# Mutating a helical minibinder against a redoxin

The target is a redoxin from Dikarya.

Target sequence: MADLIHKLKHGGGHIKEGSALKSGILLKENNPEQGTIKLGDLVGRNLIIGIPGAFTPPCSSHVPGYVQHYDAFVQKGIKDIYVVAVNDAFVTMAWKEKLGASASQVHFLADDDGSFTSEVGMLFDAKGLLGNKRSKRYVLVVDDGIVKHVFVESEVANVEVTKAENVLGKI

Starting binder: SRELLREFRRQLRELFAAFAIVQEDFKEEIERAEARGDEAGVESLLEQVEESTIVFFQELRKIVMDYLRNQ

All structures and binding outcomes described here are computational predictions, and none has been measured.

## Mutant 1: S44E/S52V

S44E/S52V ranks about the same as the starting design, which remains the reference. The mutations replace serines in the binder's second helix with an acid and a branched hydrophobic residue. Neither design settles into a reliable position on the target, so there are no contacts to compare.

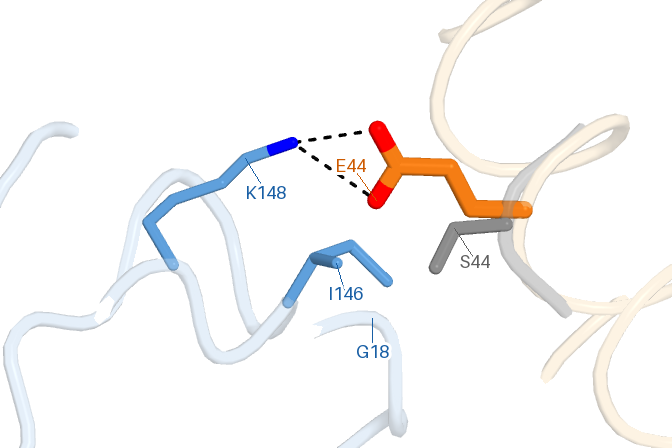
S44E near target G18, I146 and K148, with the old side chain gray, the new one orange and the target's residues blue. Only one of the repeated predictions is pictured each time, with dashes for its possible hydrogen bonds; the discussion ignores those that don't recur across predictions.

## Mutant 2: E29L/R36F

E29L/R36F is predicted to be neutral. Both mutations trade charge for hydrophobic surface in the first helix. The binder now has a defined placement, with L29 against the target's A20 and F36 against its D144. These contacts bring no advantage in rank, and the pair is not kept.

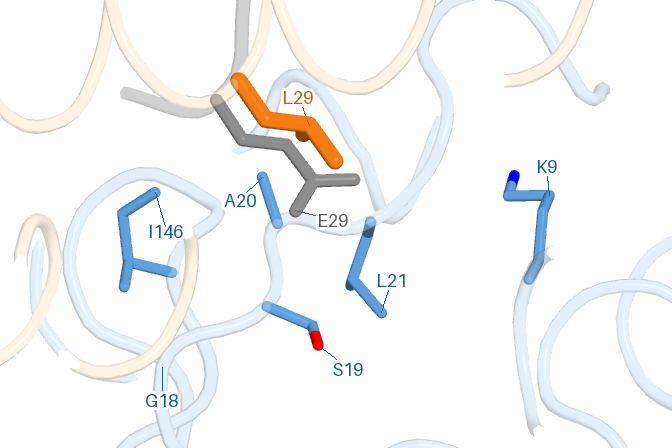
E29L with target K9, G18, S19, A20, L21 and I146.

## Mutant 3: R32M/L45T

With R32M/L45T, the ranking is essentially unchanged. The first helix loses a positive charge, and a leucine in the second becomes smaller and more polar. The binder's placement is as uncertain as in the reference.

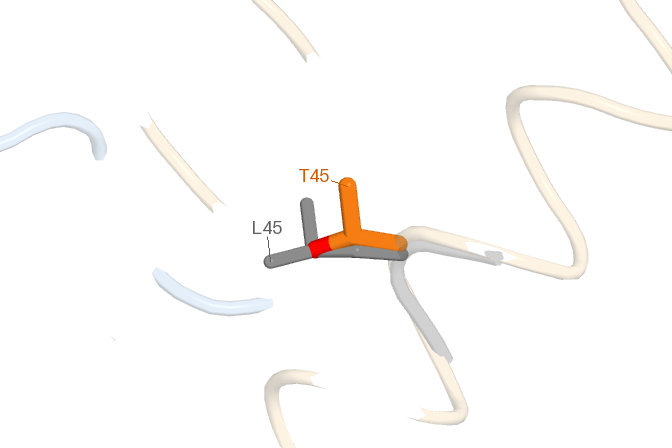
L45T, with no target residue near enough to draw.

## Mutant 4: G41S/F56D

G41S/F56D ranks worse and is discarded. Both sites lie in the second helix, and neither design docks convincingly, so contacts cannot explain the drop. Exchanging an aromatic ring for aspartate could cost hydrophobic packing and helix stability, but G41S may also contribute.

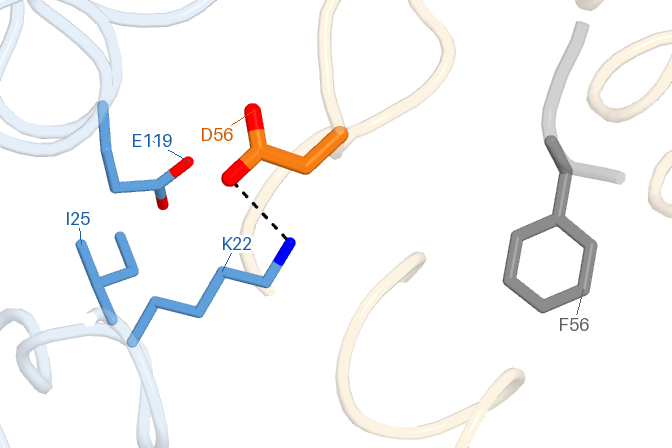
F56D with target K22, I25 and E119.

## Mutant 5: V22I/L45I

The prediction for V22I/L45I is neutral. These are conservative changes, adding a carbon in the first helix and moving a branch point in the second. The binding mode stays unresolved.

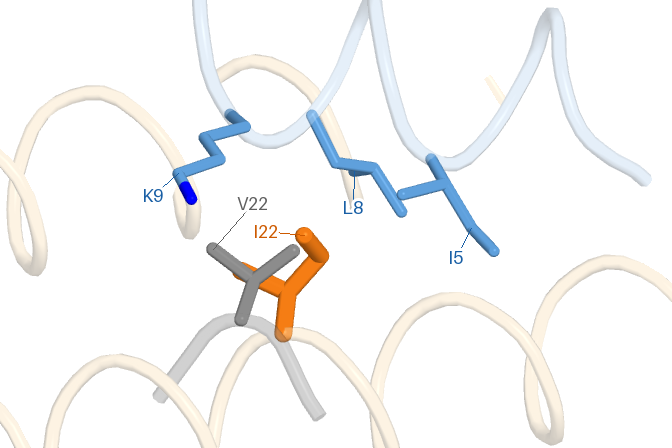
V22I with target I5, L8 and K9.

## Mutant 6: L15E/A17S

L15E/A17S ranks level with the reference. Both mutations make the first helix more polar. Since neither design has a dependable interface, this says little about what these sites would tolerate in a docked binder.

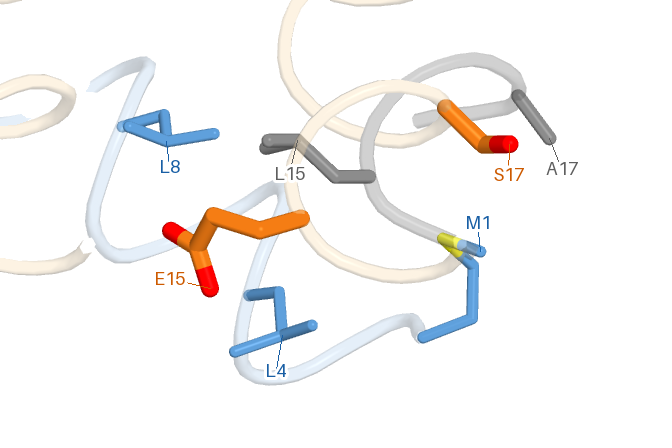
L15E/A17S with target M1, L4 and L8.

## Mutant 7: L15F/L45Y

L15F/L45Y is also predicted to be neutral. Each helix gains an aromatic ring in place of a leucine, but the extra bulk does not establish a clear position on the target.

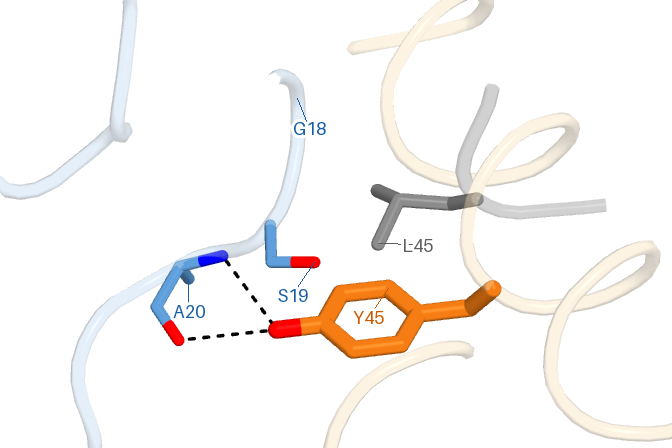
L45Y with target G18, S19 and A20.

## Mutant 8: S44R/Q48A

S44R/Q48A leaves the ranking about where it was. It adds a long, basic side chain to the second helix and trims an amide one turn along. No trustworthy contacts emerge at either site.

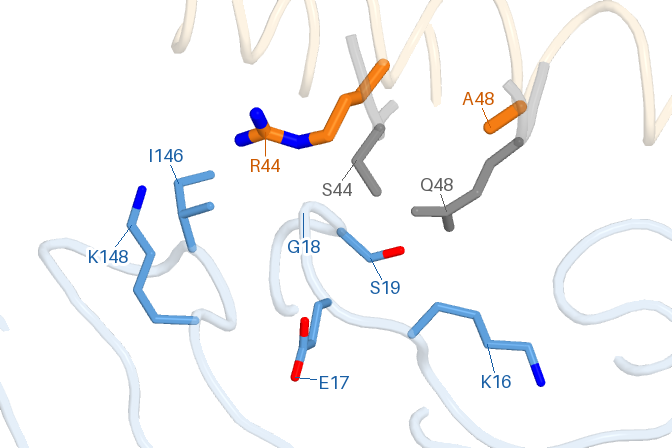
S44R/Q48A with target K16, E17, G18, S19, I146 and K148.

## Mutant 9: E24S/F57M

E24S/F57M has no appreciable predicted effect. The first helix loses an acid, and a ring in the second becomes a flexible hydrophobic chain. Where the binder sits is still unclear.

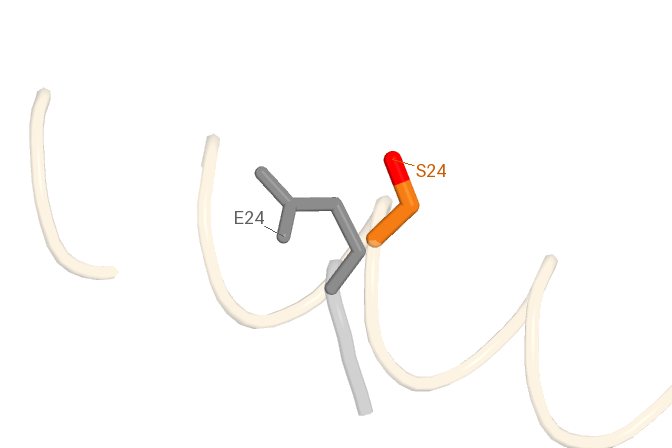
E24S, with no target residue within drawing range.

## Mutant 10: E29R/Q48E

E29R/Q48E ranks alongside the starting design, which is still the reference. Reversing a charge in the first helix and adding an acid to the second leaves the docking unresolved.

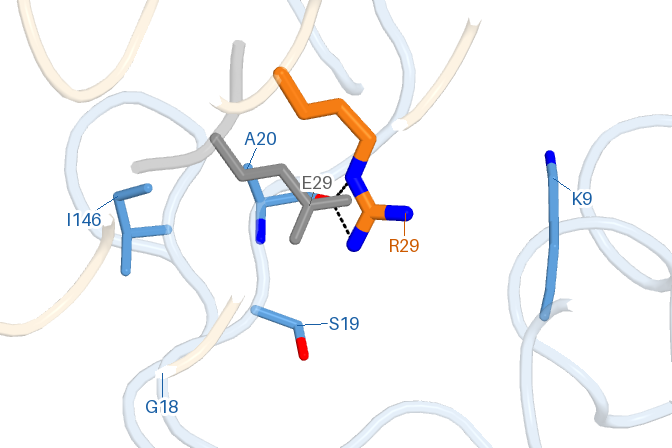
E29R with target K9, G18, S19, A20 and I146.

## Mutant 11: E29D/A40R

E29D/A40R ranks better and becomes the reference. The binder now takes up a defined position. D29, which keeps the charge of glutamate on a shorter side chain, packs against the target's loop residue A20. R40, in the second helix, makes no consistent contact with the target.

The contacts alone do not explain the gain, since L29 also reached A20 in a neutral mutant. Neither mutation is tested alone, so they share the credit and are carried forward together.

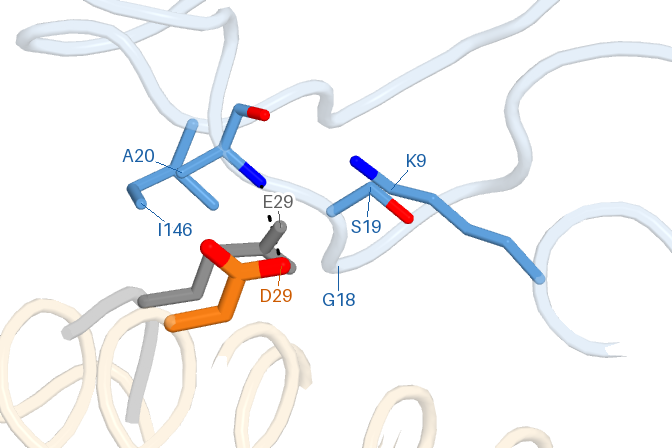
E29D with target K9, G18, S19, A20 and I146.

## Mutant 12: E14Y/F56K

E14Y/F56K is predicted to be deleterious. In the reference, the binder's E14 hydrogen-bonds to the backbone of target M1 and packs against M1 and L4, while its F56 just grazes target L8. The mutant loses that defined placement.

Tyrosine may be unable to reproduce the glutamate's hydrogen bond. This is also the second mutant with a charge at binder position 56 to rank worse, though each carries another mutation.

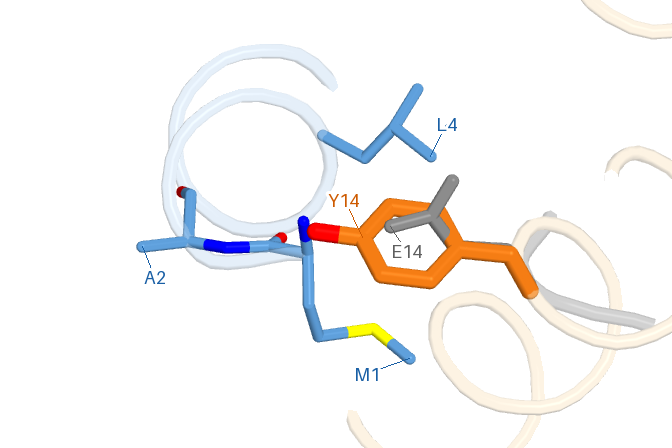
E14Y with target M1, A2 and L4.

## Mutant 13: E14F/E59R

E14F/E59R also ranks worse, and its docking becomes uncertain. Phenylalanine has no side-chain group to replace the hydrogen bond from binder E14 to target M1. In the second helix, E59 packs against the target's K7 and forms a salt bridge with it, whereas arginine would bring like charges together. Either change could account for the result.

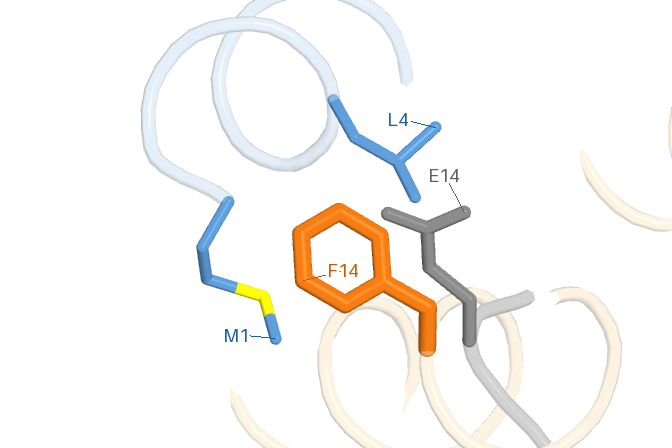
E14F with target M1 and L4.

## Mutant 14: L15F/F19I

L15F/F19I ranks below the reference. The binder's L15 lightly brushes L4 and L8 on the target's N-terminal helix, and its F19 packs against L8. The mutations move the aromatic bulk back by one helical turn, and no reliable placement survives. Both sites stay hydrophobic, which suggests that shape matters here as well.

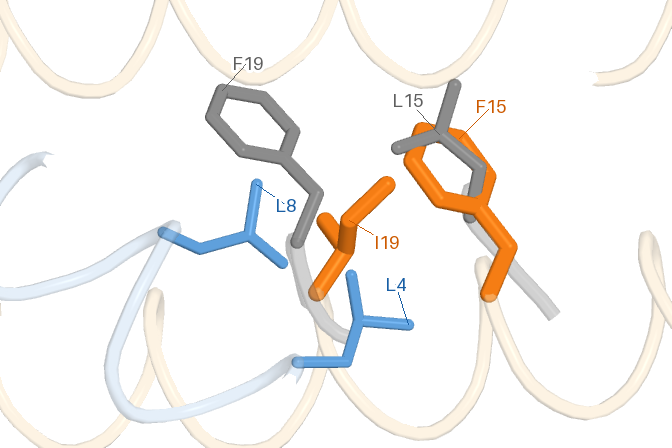
L15F/F19I with target L4 and L8.

## Mutant 15: V22A/L45M

The predicted effect of V22A/L45M is deleterious. In the reference, binder V22 nestles against target I5, L8 and K9, and binder L45 rests on the loop at target G18. The mutant has no well-defined interface. Alanine probably leaves the hydrophobic patch underfilled, although the more flexible methionine could share the blame.

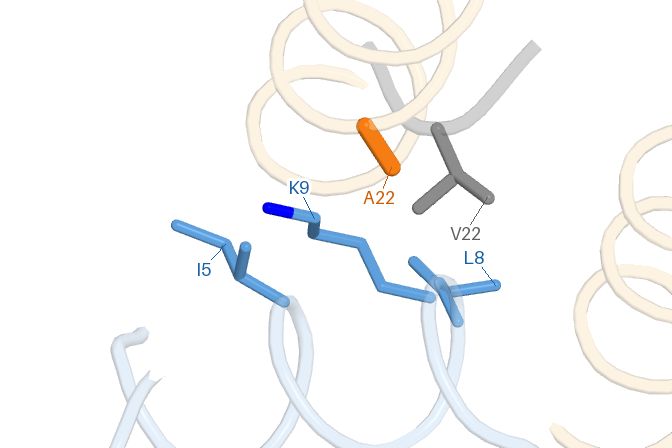
V22A with target I5, L8 and K9.

## Mutant 16: L15W/R36Y

L15W/R36Y ranks worse, so E29D/A40R stays the reference. The binder's R36 packs against target D144 and forms a salt bridge that tyrosine cannot make. Tryptophan may also be too large where L15 only skims target L4 and L8.

The mutant's position is again uncertain. Aromatic residues at these sites appeared in neutral mutants earlier, perhaps because the starting design had no settled interface to disturb.

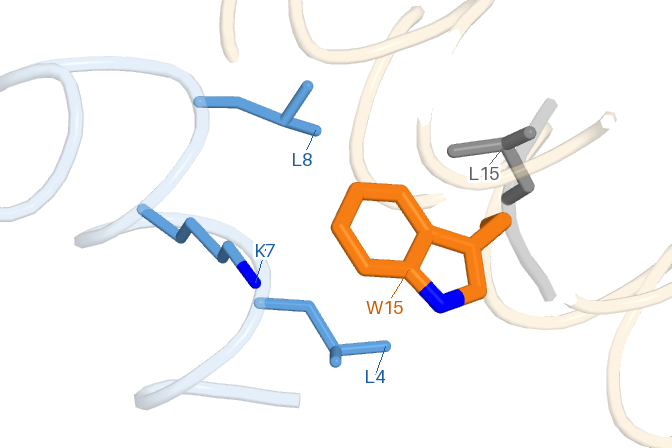
L15W with target L4, K7 and L8.

## Mutant 17: G41A/L45F

G41A/L45F ranks far better and becomes the new reference. Previously, binder G41 made only glancing contact with target G18, and L45 packed against it. The binder now shifts, so that A41 lightly touches target A20 and I146, and F45 packs on A20.

Contacts change elsewhere too. Binder D29 gains a salt bridge with target K22, although both D29 and binder D25 now lie near the like-charged target E119. The binder gives up its D38 salt bridge to target K148, its S44 hydrogen bond to the backbone of target E17, and its Q48 packing on target K16.

Alanine favors a helix more than glycine does, and phenylalanine offers the loop a broad, flat surface, so together they may seat the second helix better. The ring alone cannot be credited: tyrosine at this position was part of a neutral mutant of the starting design.

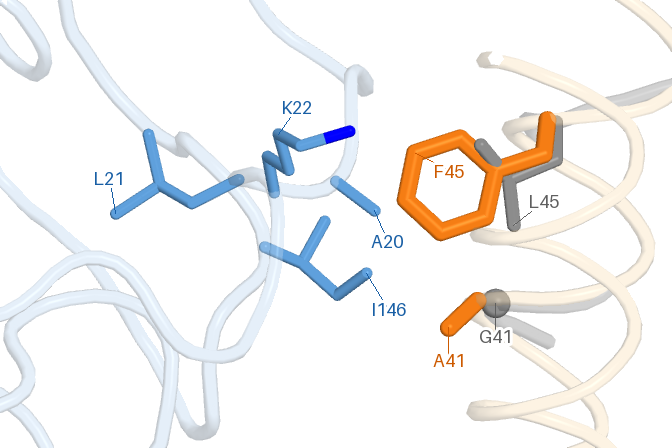
G41A/L45F with target A20, L21, K22 and I146.

## Mutant 18: V22R/F26Y

V22R/F26Y is predicted to be strongly deleterious and is not kept. In the reference, binder V22 packs on target I5 and L8. Arginine hydrogen-bonds to the I5 backbone and packs on L8 and K9, but it loses the packing on I5 and brings its positive charge close to K9. Binder F26 only brushes target K9, and Y26 makes similarly faint contact with L8, K9 and H10.

Elsewhere, binder R32 gains a hydrogen bond to target S23, and F45 packs on target L21. These additions do not compensate. The likeliest cost is a long cation on a hydrophobic patch beside a lysine, though F26Y may play a part.

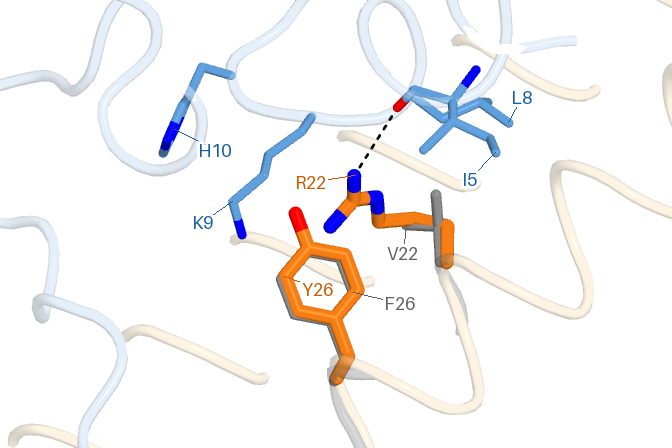
V22R/F26Y with target I5, L8, K9 and H10.

## The final design and what the target favors

The best design is mutant 17, which carries E29D/A40R/G41A/L45F. It ranks far better than the starting binder, and its interface is predicted with confidence.

Final binder: SRELLREFRRQLRELFAAFAIVQEDFKEDIERAEARGDERAVESFLEQVEESTIVFFQELRKIVMDYLRNQ

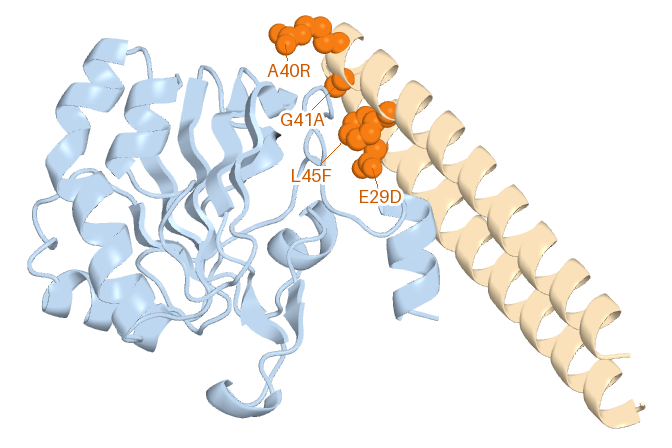
The final complex, with the target pale blue, the binder pale orange and the side chains that differ from the start as orange spheres.

The predictions favor hydrophobic side chains of suitable size against the target's L4, I5 and L8. The binder supplies A18, F19, I21 and V22 from its first helix and V55 from its second. At position 22, a medium-sized branched residue appears to fit: isoleucine occurs in an early neutral mutant, while alanine and arginine occur in mutants that rank worse.

Polar groups surround this patch. Binder E14 and S52 hydrogen-bond to the backbone of target M1 and L8, respectively. The target's lysines are met by acids, with binder E59 pairing with K7, D25 with K9 and K22, D29 with K22, and E51 with K16.

Along the target's G18–A20 loop, the predictions favor alanine at binder position 41 together with phenylalanine at 45. The small, polar S44 hydrogen-bonds to the backbone of target G18 and A20, and binder R40 packs on target I146. Some like charges remain close: binder R32, R40 and K62 lie near target K22, K148 and K7, respectively, and binder D25 and D29 lie near target E119.

The predictions argue against aromatics at binder position 14, extra bulk at 15 once the binder is docked, charge at 56, and basic residues at 22 or 59, where they face target lysines. All of these come from paired mutations, so each is an inference about the individual site.